# Side-chain changes in a minibinder against pyroglutamyl-peptidase I

The target was pyroglutamyl-peptidase I from Mesangiospermae.

Target sequence: MGSEGPKSVTIHVTGFKKFHGVAQNPTETAVSNLKYYVEMKGLPAGVTLGSCTVLETAGEGGLPALLKVIEESSAGNSSNNGQVIWLHLGVNSGATKFAIERLAVNEATFRCADELGWQPQRVPIVPEDGGINQIRKTSCPTESILEFLKKKGFDVTMSDDAGRFVCNYVYYHSLRFAEEKGHKCLFVHVPTFNRVNQEKQMEFIAALLEAIASTC

Starting binder sequence: GLSQEEYEELYMLLVQSPRPSPEEVRFFKELFGDYTVEELLAGLAEKLGLSEEEQAAMREAIEEFKAAVEAQ

Folding the sequences together gives this model.
């Protein structure tokens, strides 16, 4: 079944650091351990785990680091290996389910300043796209990814609201950049470790990598 | 009272979104619904060391969640 997927798939993964002295961000822990985890468990043939980067919990001030990772991974036009996909992971403190985010909104409205001191109010993320109601949608097949993960027994749902803080900010920029590069991009929100422990979250992420590779 | 970890979860919840979703409202009600705005704010300020600006923003956010709980 899986032998007929795309020629090859490279998936780059990001998570976020803790913010404002909060002791833990599960995505920092998960992404920091991801390469070791997949070395022990393996990935399907034709799937490569690319960069694994933990981003600052920051919008405008954190954007250069995101862009640097994207540019370094794109290495000009050297990739004839098939698809490149950017998977962003962020925590959603109130969630009991994993959430596949279908879209990001062109609005930055931060309730508090981010880790680097920026606190926009109703600011368009990409002014060239238009007003703060503009959206960008993932080109990943979110329904197929959802069904794959449900078959594996994970508690996962769709979402059209990644918020207006750093997660949505990163997602919106990454969707624009993926479109320009001919890449794909997906954001998935995860519960805290109190709701879904680290071992289960690592299992979910590995299944998510497989789902993305099998359906994109 | 609430633990350091629970105040950290509250803080993350309040910062993530400009408006509460139904799932977030249920989470807030379950863990924090029996506390007053002033109790939650005082605990956040004490446990996380929030600036005056952060405290004002957190008060507004807590009030939004409290209103959303009451509207259910």
């Amino acid at each position: 079944m899986g032998s007929e997927g795309p020629k090859s798939v490279t998936i780059h993964v990001t998570g976020f650091k803790k913010f404002h002295g909060v002791a833990q961000n599960p995505t920092e822990t998960a992404v920091s351990n991801l390469k070791y985890y997949v070395e022990m468990k393996g990935l399907p043939a034709g799937v490569t785990l690319g960069s694994c980067t933990v981003l600052e919990t920051a919008g405008e001030g954190g954007l250069p680091a995101l862009l640097k990772v994207i540019e370094e991974s794109s290495a000009g036009n050297s990739s004839n290996n098939g698809q490149v996909i950017w998977l962003h992971l962020g925590v959603n403190s109130g969630a009991t389910k994993f959430a596949i985010e279908r879209l990001a909104v062109n609005e930055a409205t931060f309730r508090c300043a981010d880790e680097l001191g920026w606190q926009p109010q109703r600011v368009p993320i990409v002014p060239e796209d238009g007003g703060i109601n503009q959206i960008r949608k993932t080109s990943c097949p979110t329904e197929s990814i959802l069904e794959f993960l449900k078959k594996k027994g994970f508690d996962v749902t769709m979402s059209d609201d990644a918020g207006r803080f750093v997660c949505n900010y990163v997602y919106y920029h990454s969707l624009r950049f993926a479109e320009e590069k001919g890449h794909k991009c997906l954001f998935v929100h995860v519960p805290t470790f109190n709701r879904v422990n680290q071992e289960k979250q690592m299992e979910f992420i590995a299944a998510l990598l497989e789902a993305i590779a099998s359906t994109c | 009272g609430l633990s350091q970890e629970e105040y950290e979860e509250l803080y993350m919840l309040l910062v993530q979104s400009p408006r509460p979703s139904p799932e977030e409202v249920r989470f807030f009600k379950e863990l924090f619904g029996d506390y007053t705005v002033e109790e939650l704010l005082a605990g956040l300020a004490e446990k996380l060391g929030l600036s005056e600006e952060e405290q004002a923003a957190m008060r507004e956010a807590i009030e939004e969640f409290k209103a959303a709980v009451e509207a259910q």

All structures and effects on binding described here were computed predictions, not measurements.

## Step 1: Met12 to Asn

Changing Met12 to Asn in the binder's first helix reduced predicted affinity relative to the starting design, which remained the template for further changes. Methionine had packed against target Phe19 and Val22, whereas asparagine only grazed Val22, Val91 and Ser93. A short, polar side chain probably covered this hydrophobic patch less well.

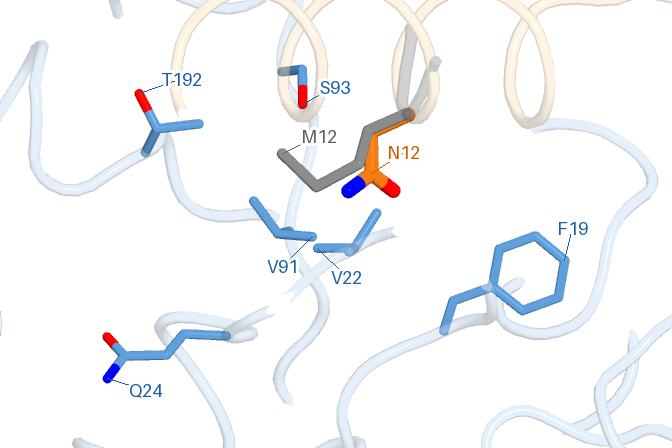
Met12 to Asn near target Phe19 and Val22, with the old side chain in gray, the new one in orange and target residues in blue. Only one of the repeated predictions is pictured each time, with dashes for its possible hydrogen bonds; some don't hold up in repeat predictions, and the text doesn't count them.

## Step 2: Leu13 to Phe

With Leu13 changed to Phe in the first helix, the binder was predicted to bind more tightly and became the template. Leucine had scarcely reached target Ser93 and Gly94, while phenylalanine packed on Gly94. Glycine leaves the backbone exposed, which may have offered the ring a surface to rest on.

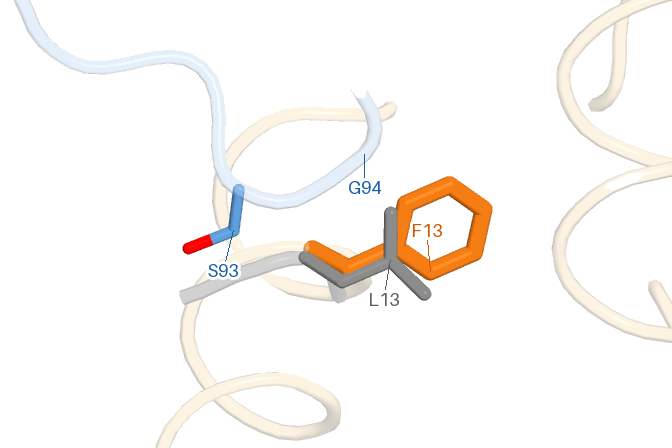
Leu13 to Phe beside target Ser93 and Gly94.

## Step 3: Tyr11 to Leu

Replacing Tyr11 with Leu sharply decreased predicted affinity, and the template was kept. Both residues packed on target Phe19, but the binder shifted. Its Gln16 lost a hydrogen bond to target Ser93, and the backbone of Ser17 and Pro18 lost its bonds to target Arg111. New bonds formed, apparently without compensating. The aromatic ring may have helped seat the first helix.

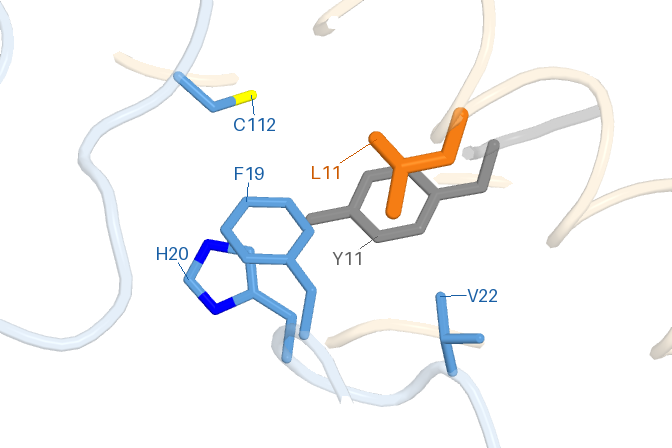
Tyr11 to Leu near target Phe19, His20 and Val22.

## Step 4: Glu5 to Ala, Gln16 to Pro and Phe27 to Tyr

The combination of Glu5 to Ala, Gln16 to Pro and Phe27 to Tyr ranked far worse and was dropped. Binder position 5 stayed at the fringe of target Asn194, and Tyr27 kept the packing on target Gly94 while adding Arg195. Pro16 packed on target Phe165 but lacked glutamine's hydrogen bonds to the backbone of Val91 and Ser93. Their loss, along with proline's tendency to disturb helices, was a plausible cause, though no change was isolated.

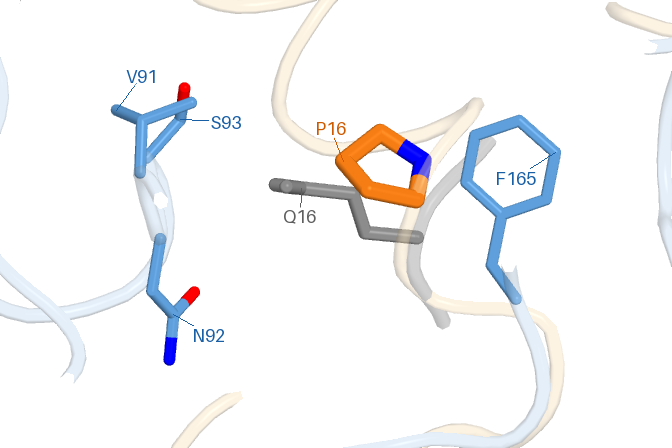
Gln16 to Pro among target Val91, Asn92, Ser93 and Phe165.

## Step 5: Pro18 to Asp, Glu54 to Ser and Ala61 to Gln

Predicted binding was greatly reduced when Pro18 became Asp, Glu54 became Ser and Ala61 became Gln, so none was retained. In the template, the loop residue Pro18 packed on target Arg164 and bonded to Arg111 through its backbone. On the binder's fourth helix, Glu54 hydrogen-bonded to target His20 and Ala61 packed on Arg111. The variant could not be placed reliably on the target, leaving the responsible change unknown.

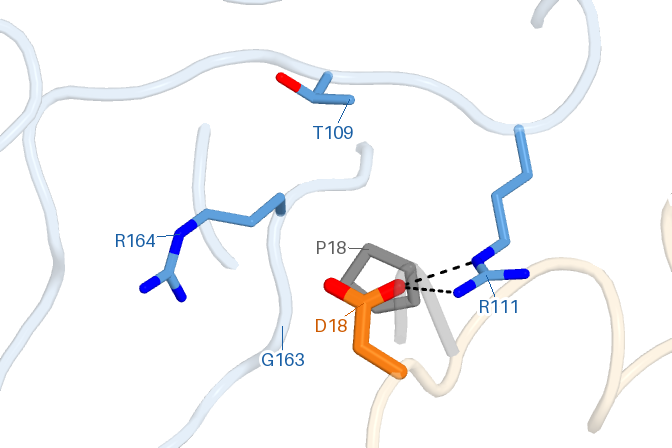
Pro18 to Asp near target Thr109, Arg111 and Arg164.

## Step 6: Ser21 to Asn

Changing Ser21 to Asn left predicted binding essentially unchanged, and the template stood. Serine, in the loop after the first helix, had no consistent target contact, and asparagine only brushed target Asp161. Binder Glu9 gained a hydrogen bond to target Thr192 without evident benefit.

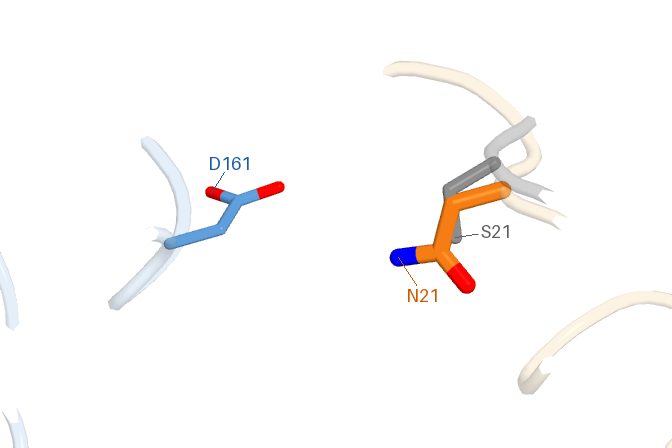
Ser21 to Asn beside target Asp161.

## Step 7: Glu24 to Lys

Substituting Lys for Glu24 in the second helix increased predicted affinity, and this design became the template. Glutamate had made no stable contact, while lysine lightly touched target Asp161. Binder Glu5 also gained packing on target Asn194. No salt bridge appeared at position 24, but a positive charge may have suited the surroundings of Asp161 better than a negative one.

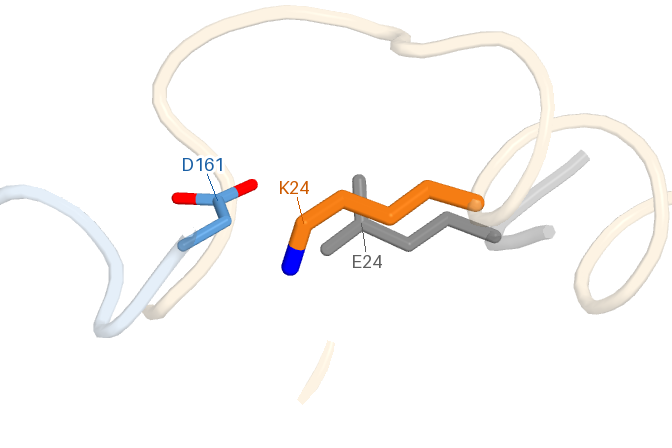
Glu24 to Lys beside target Asp161.

## Step 8: Leu31 to Ile

The Leu31 to Ile variant was predicted to bind more weakly and was set aside. Leucine, on the second helix, had just reached target Arg195, and isoleucine made no lasting contact. So marginal a difference did little to explain the result.

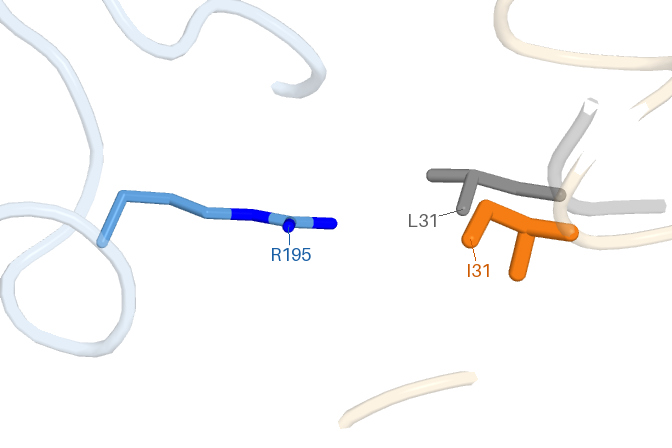
Leu31 to Ile near target Arg195.

## Step 9: Val15 to Phe, Glu54 to Leu and Phe65 to Tyr

Together, Val15 to Phe, Glu54 to Leu and Phe65 to Tyr caused a large decrease in predicted affinity and were discarded. Binder Phe15 kept valine's packing on target Phe19 and Phe165 and added Cys112. Leu54 packed on Cys112 as glutamate had, and Tyr65 lost a faint contact with target Arg111. The larger ring at position 15 may have crowded a site that valine already filled, but the effects could not be separated.

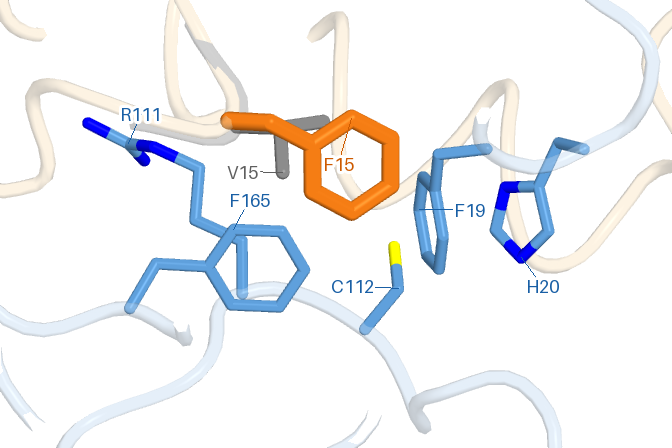
Val15 to Phe among target Phe19, Cys112 and Phe165.

## Step 10: Glu8 to Asp, Glu9 to Val and Leu14 to Gly

A variant carrying Glu8 to Asp, Glu9 to Val and Leu14 to Gly, all in the first helix, ranked far worse and was not kept. The shorter Asp8 lost glutamate's packing on target Val22 and its hydrogen bond to the Ala23 backbone. Val9 packed on target Ser93 and Gly94 but gave up a salt bridge with Arg195 and a backbone bond to Ser93. Gly14 preserved the backbone bond to target Arg111, though glycine tends to loosen helices. Any of these changes could have contributed.

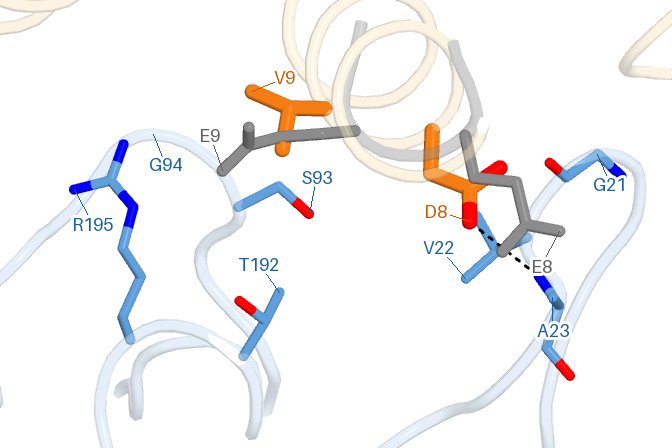
Glu9 to Val and Glu8 to Asp near target Val22, Ala23, Ser93 and Arg195.

## Step 11: Phe13 to Ala

Shortening Phe13 to Ala strongly reduced predicted binding, so the template kept phenylalanine. Both residues packed on target Ser93, and binder Val15 gained contact with target Cys112. The ring's surface may have mattered in this particular template, but the contacts showed no clear cause.

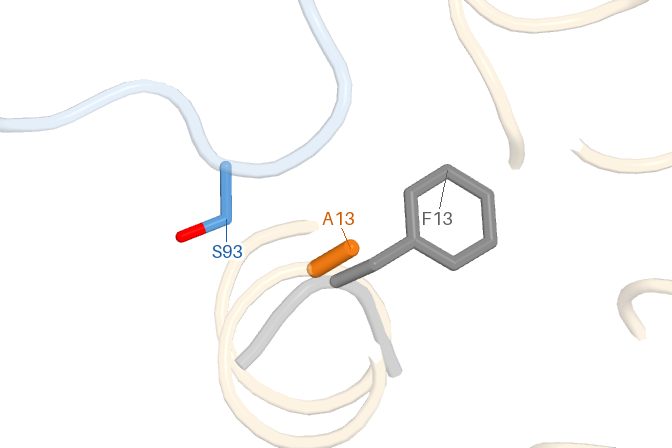
Phe13 to Ala beside target Ser93.

## Step 12: Ala61 to Leu

With Leu in place of Ala61, the binder was predicted to bind much more weakly, and alanine was retained. Leucine still packed on target Arg111, but the backbone of binder Leu14 and Ser17 lost its hydrogen bonds to that arginine. The added bulk on the fourth helix probably interfered with how the arginine fitted against the binder.

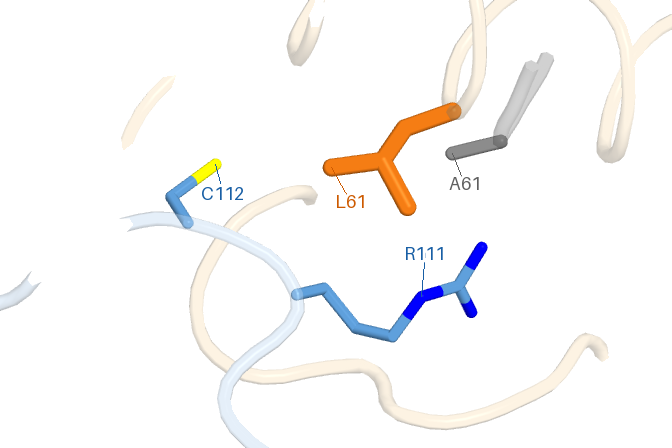
Ala61 to Leu near target Arg111 and Cys112.

## Step 13: Glu6 to Asp, Tyr11 to Phe and Phe13 to Leu

Predicted affinity decreased when Glu6 to Asp, Tyr11 to Phe and Phe13 to Leu were combined, and the template stayed in place. Binder Asp6 made a new but slight contact with target Arg195, and Phe11 kept the packing on target Phe19 while adding Val22. Leu13 barely reached target Ser93, where phenylalanine had packed. That agreed with step 2, although the other changes may have shared in the loss.

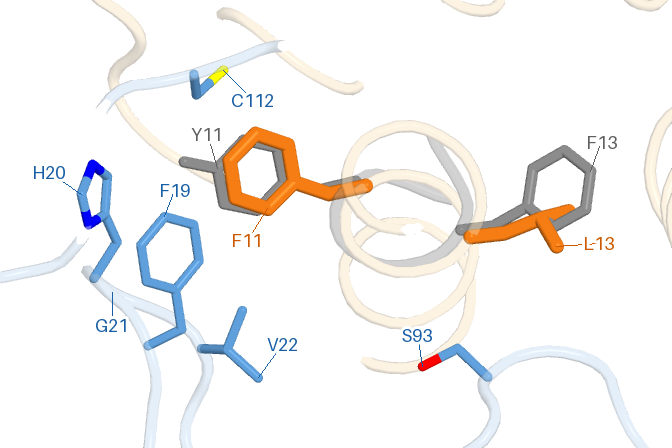
Tyr11 to Phe and Phe13 to Leu near target Phe19, Val22 and Ser93.

## Step 14: Glu8 to Ile

Changing Glu8 to Ile greatly reduced predicted binding and was not carried forward. Isoleucine packed on target Val22 and Ala23 but could not make glutamate's hydrogen bond to the Ala23 backbone. Binder Met12 also lost its packing on Val22. As with aspartate in step 10, the result suggested that this site needed both reach and a hydrogen-bond acceptor.

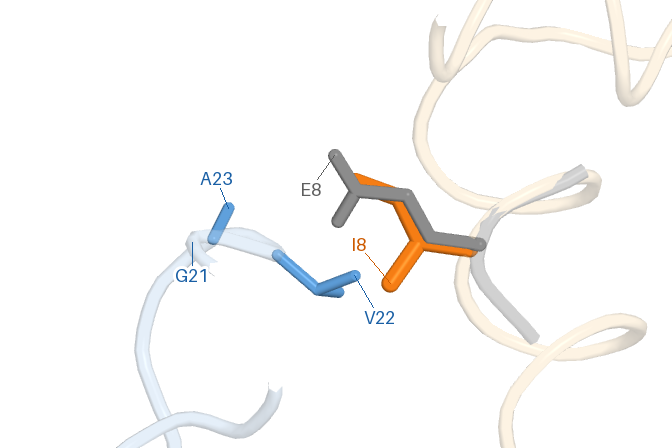
Glu8 to Ile beside target Gly21, Val22 and Ala23.

## Step 15: Phe65 to Pro

The Phe65 to Pro variant ranked far worse, leaving the template as it was. A slight contact with target Arg111 disappeared, as did the packing of binder Glu5 on target Asn194. Since phenylalanine had contributed little directly, proline more likely disturbed the fourth helix or the binder's own packing.

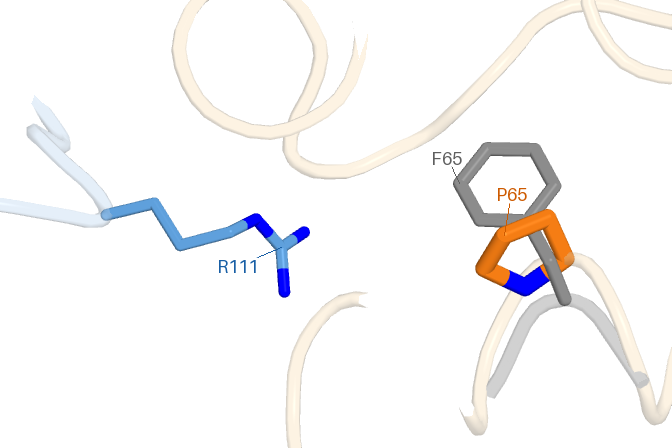
Phe65 to Pro near target Arg111.

## Step 16: Leu14 to Glu

Replacing Leu14 with Glu lowered predicted affinity, and leucine was kept. The backbone hydrogen bond to target Arg111 survived, but the new carboxylate formed no salt bridge with it. Other binder residues gained contacts, so the interface did not account for the decrease. Leucine may instead have supported the binder's fold.

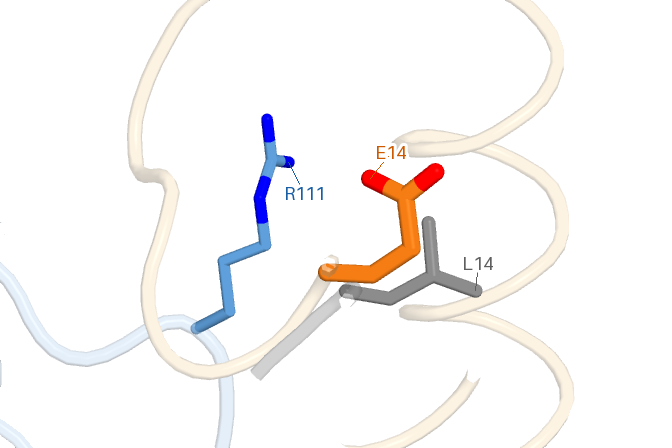
Leu14 to Glu beside target Arg111.

## Step 17: Phe13 to Ala, Ser21 to Asn and Leu31 to Ile

Combining Phe13 to Ala, Ser21 to Asn and Leu31 to Ile improved predicted binding, and all were carried into a new template. Binder Ala13 still packed on target Ser93, Asn21 grazed target Asp161, and Ile31 lightly touched target Arg195, as leucine had. New hydrogen bonds joined binder Glu9 to target Thr192 and binder Lys24 to target Asn92.

Separately, the same changes had ranked far worse, about the same and worse, respectively. Together they may have let the first two helices settle differently against the target, but no single change could be credited.

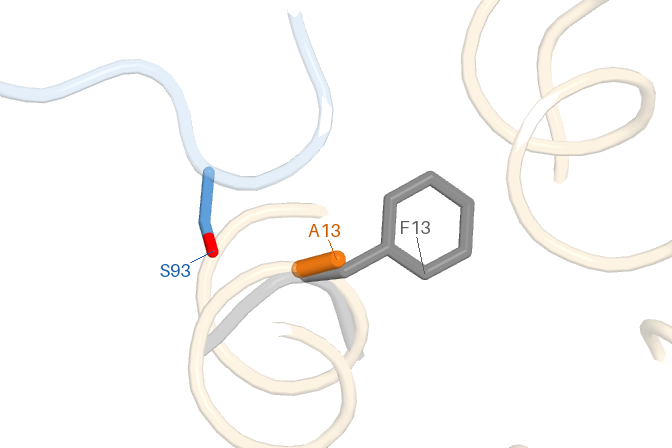
Phe13 to Ala beside target Ser93.

## Step 18: Phe27 to Ser

Changing Phe27 to Ser in the second helix sharply decreased predicted affinity, and phenylalanine was retained. Serine still packed on target Gly94 and added a hydrogen bond to its backbone. However, binder Glu9 lost its backbone bond to target Ser93, and binder Arg19 lost a salt bridge with target Glu107. The large ring may have supported the arrangement on which those contacts depended.

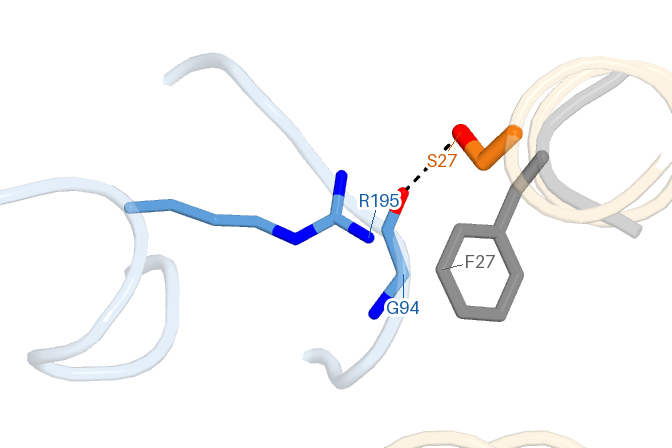
Phe27 to Ser near target Gly94 and Arg195.

## Final design and target preferences

The best design was the template from step 17, which carried Ala13, Asn21, Lys24 and Ile31. It ranked far better than the start, and its interface was predicted with confidence.

Final binder sequence: GLSQEEYEELYMALVQSPRPNPEKVRFFKEIFGDYTVEELLAGLAEKLGLSEEEQAAMREAIEEFKAAVEAQ

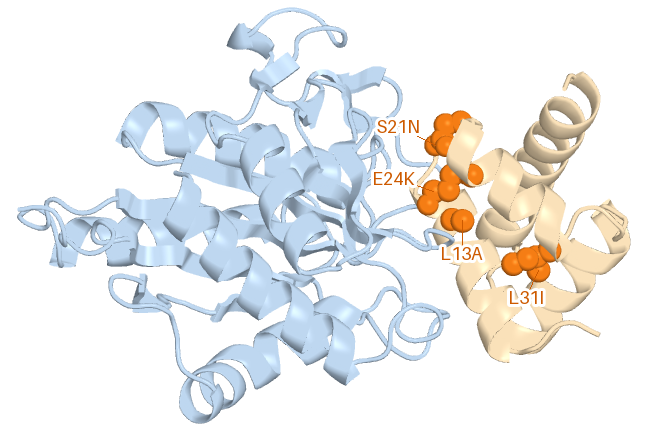
The final complex, with the target in pale blue, the binder in pale orange and side chains that differ from the start as orange spheres.

The predictions favored hydrophobic side chains over target Phe19, Val22 and Phe165, with an aromatic residue at binder position 11, methionine at 12 and, less certainly, a compact valine at 15. Long polar side chains bordered this patch. Binder Glu8 reached the backbone of target Ala23, Glu9 engaged Thr192 and Arg195, and Gln16 bonded to the backbone of Val91 and Ser93. The second helix favored a bulky Phe27 on target Gly94 and lysine over glutamate at position 24, where it finally bonded to target Asn92 and Ser93.

Target Arg111 was held by the backbone of binder Leu14, Ser17 and Pro18, a salt bridge from Glu64 and packing from Ala61, where a small side chain was favored. Binder Arg19 paired with target Glu107, despite nearby like charges on Arg122 and Arg164, and binder Glu54 bonded to target His20.

The predictions disfavored proline in the helices, added bulk at binder position 61, a charge at 14, a short polar residue at 12 or 27, and loss of the hydrogen bond from position 8. Position 13 depended on context: phenylalanine was preferred in earlier templates, and alanine was favored only alongside Asn21 and Ile31.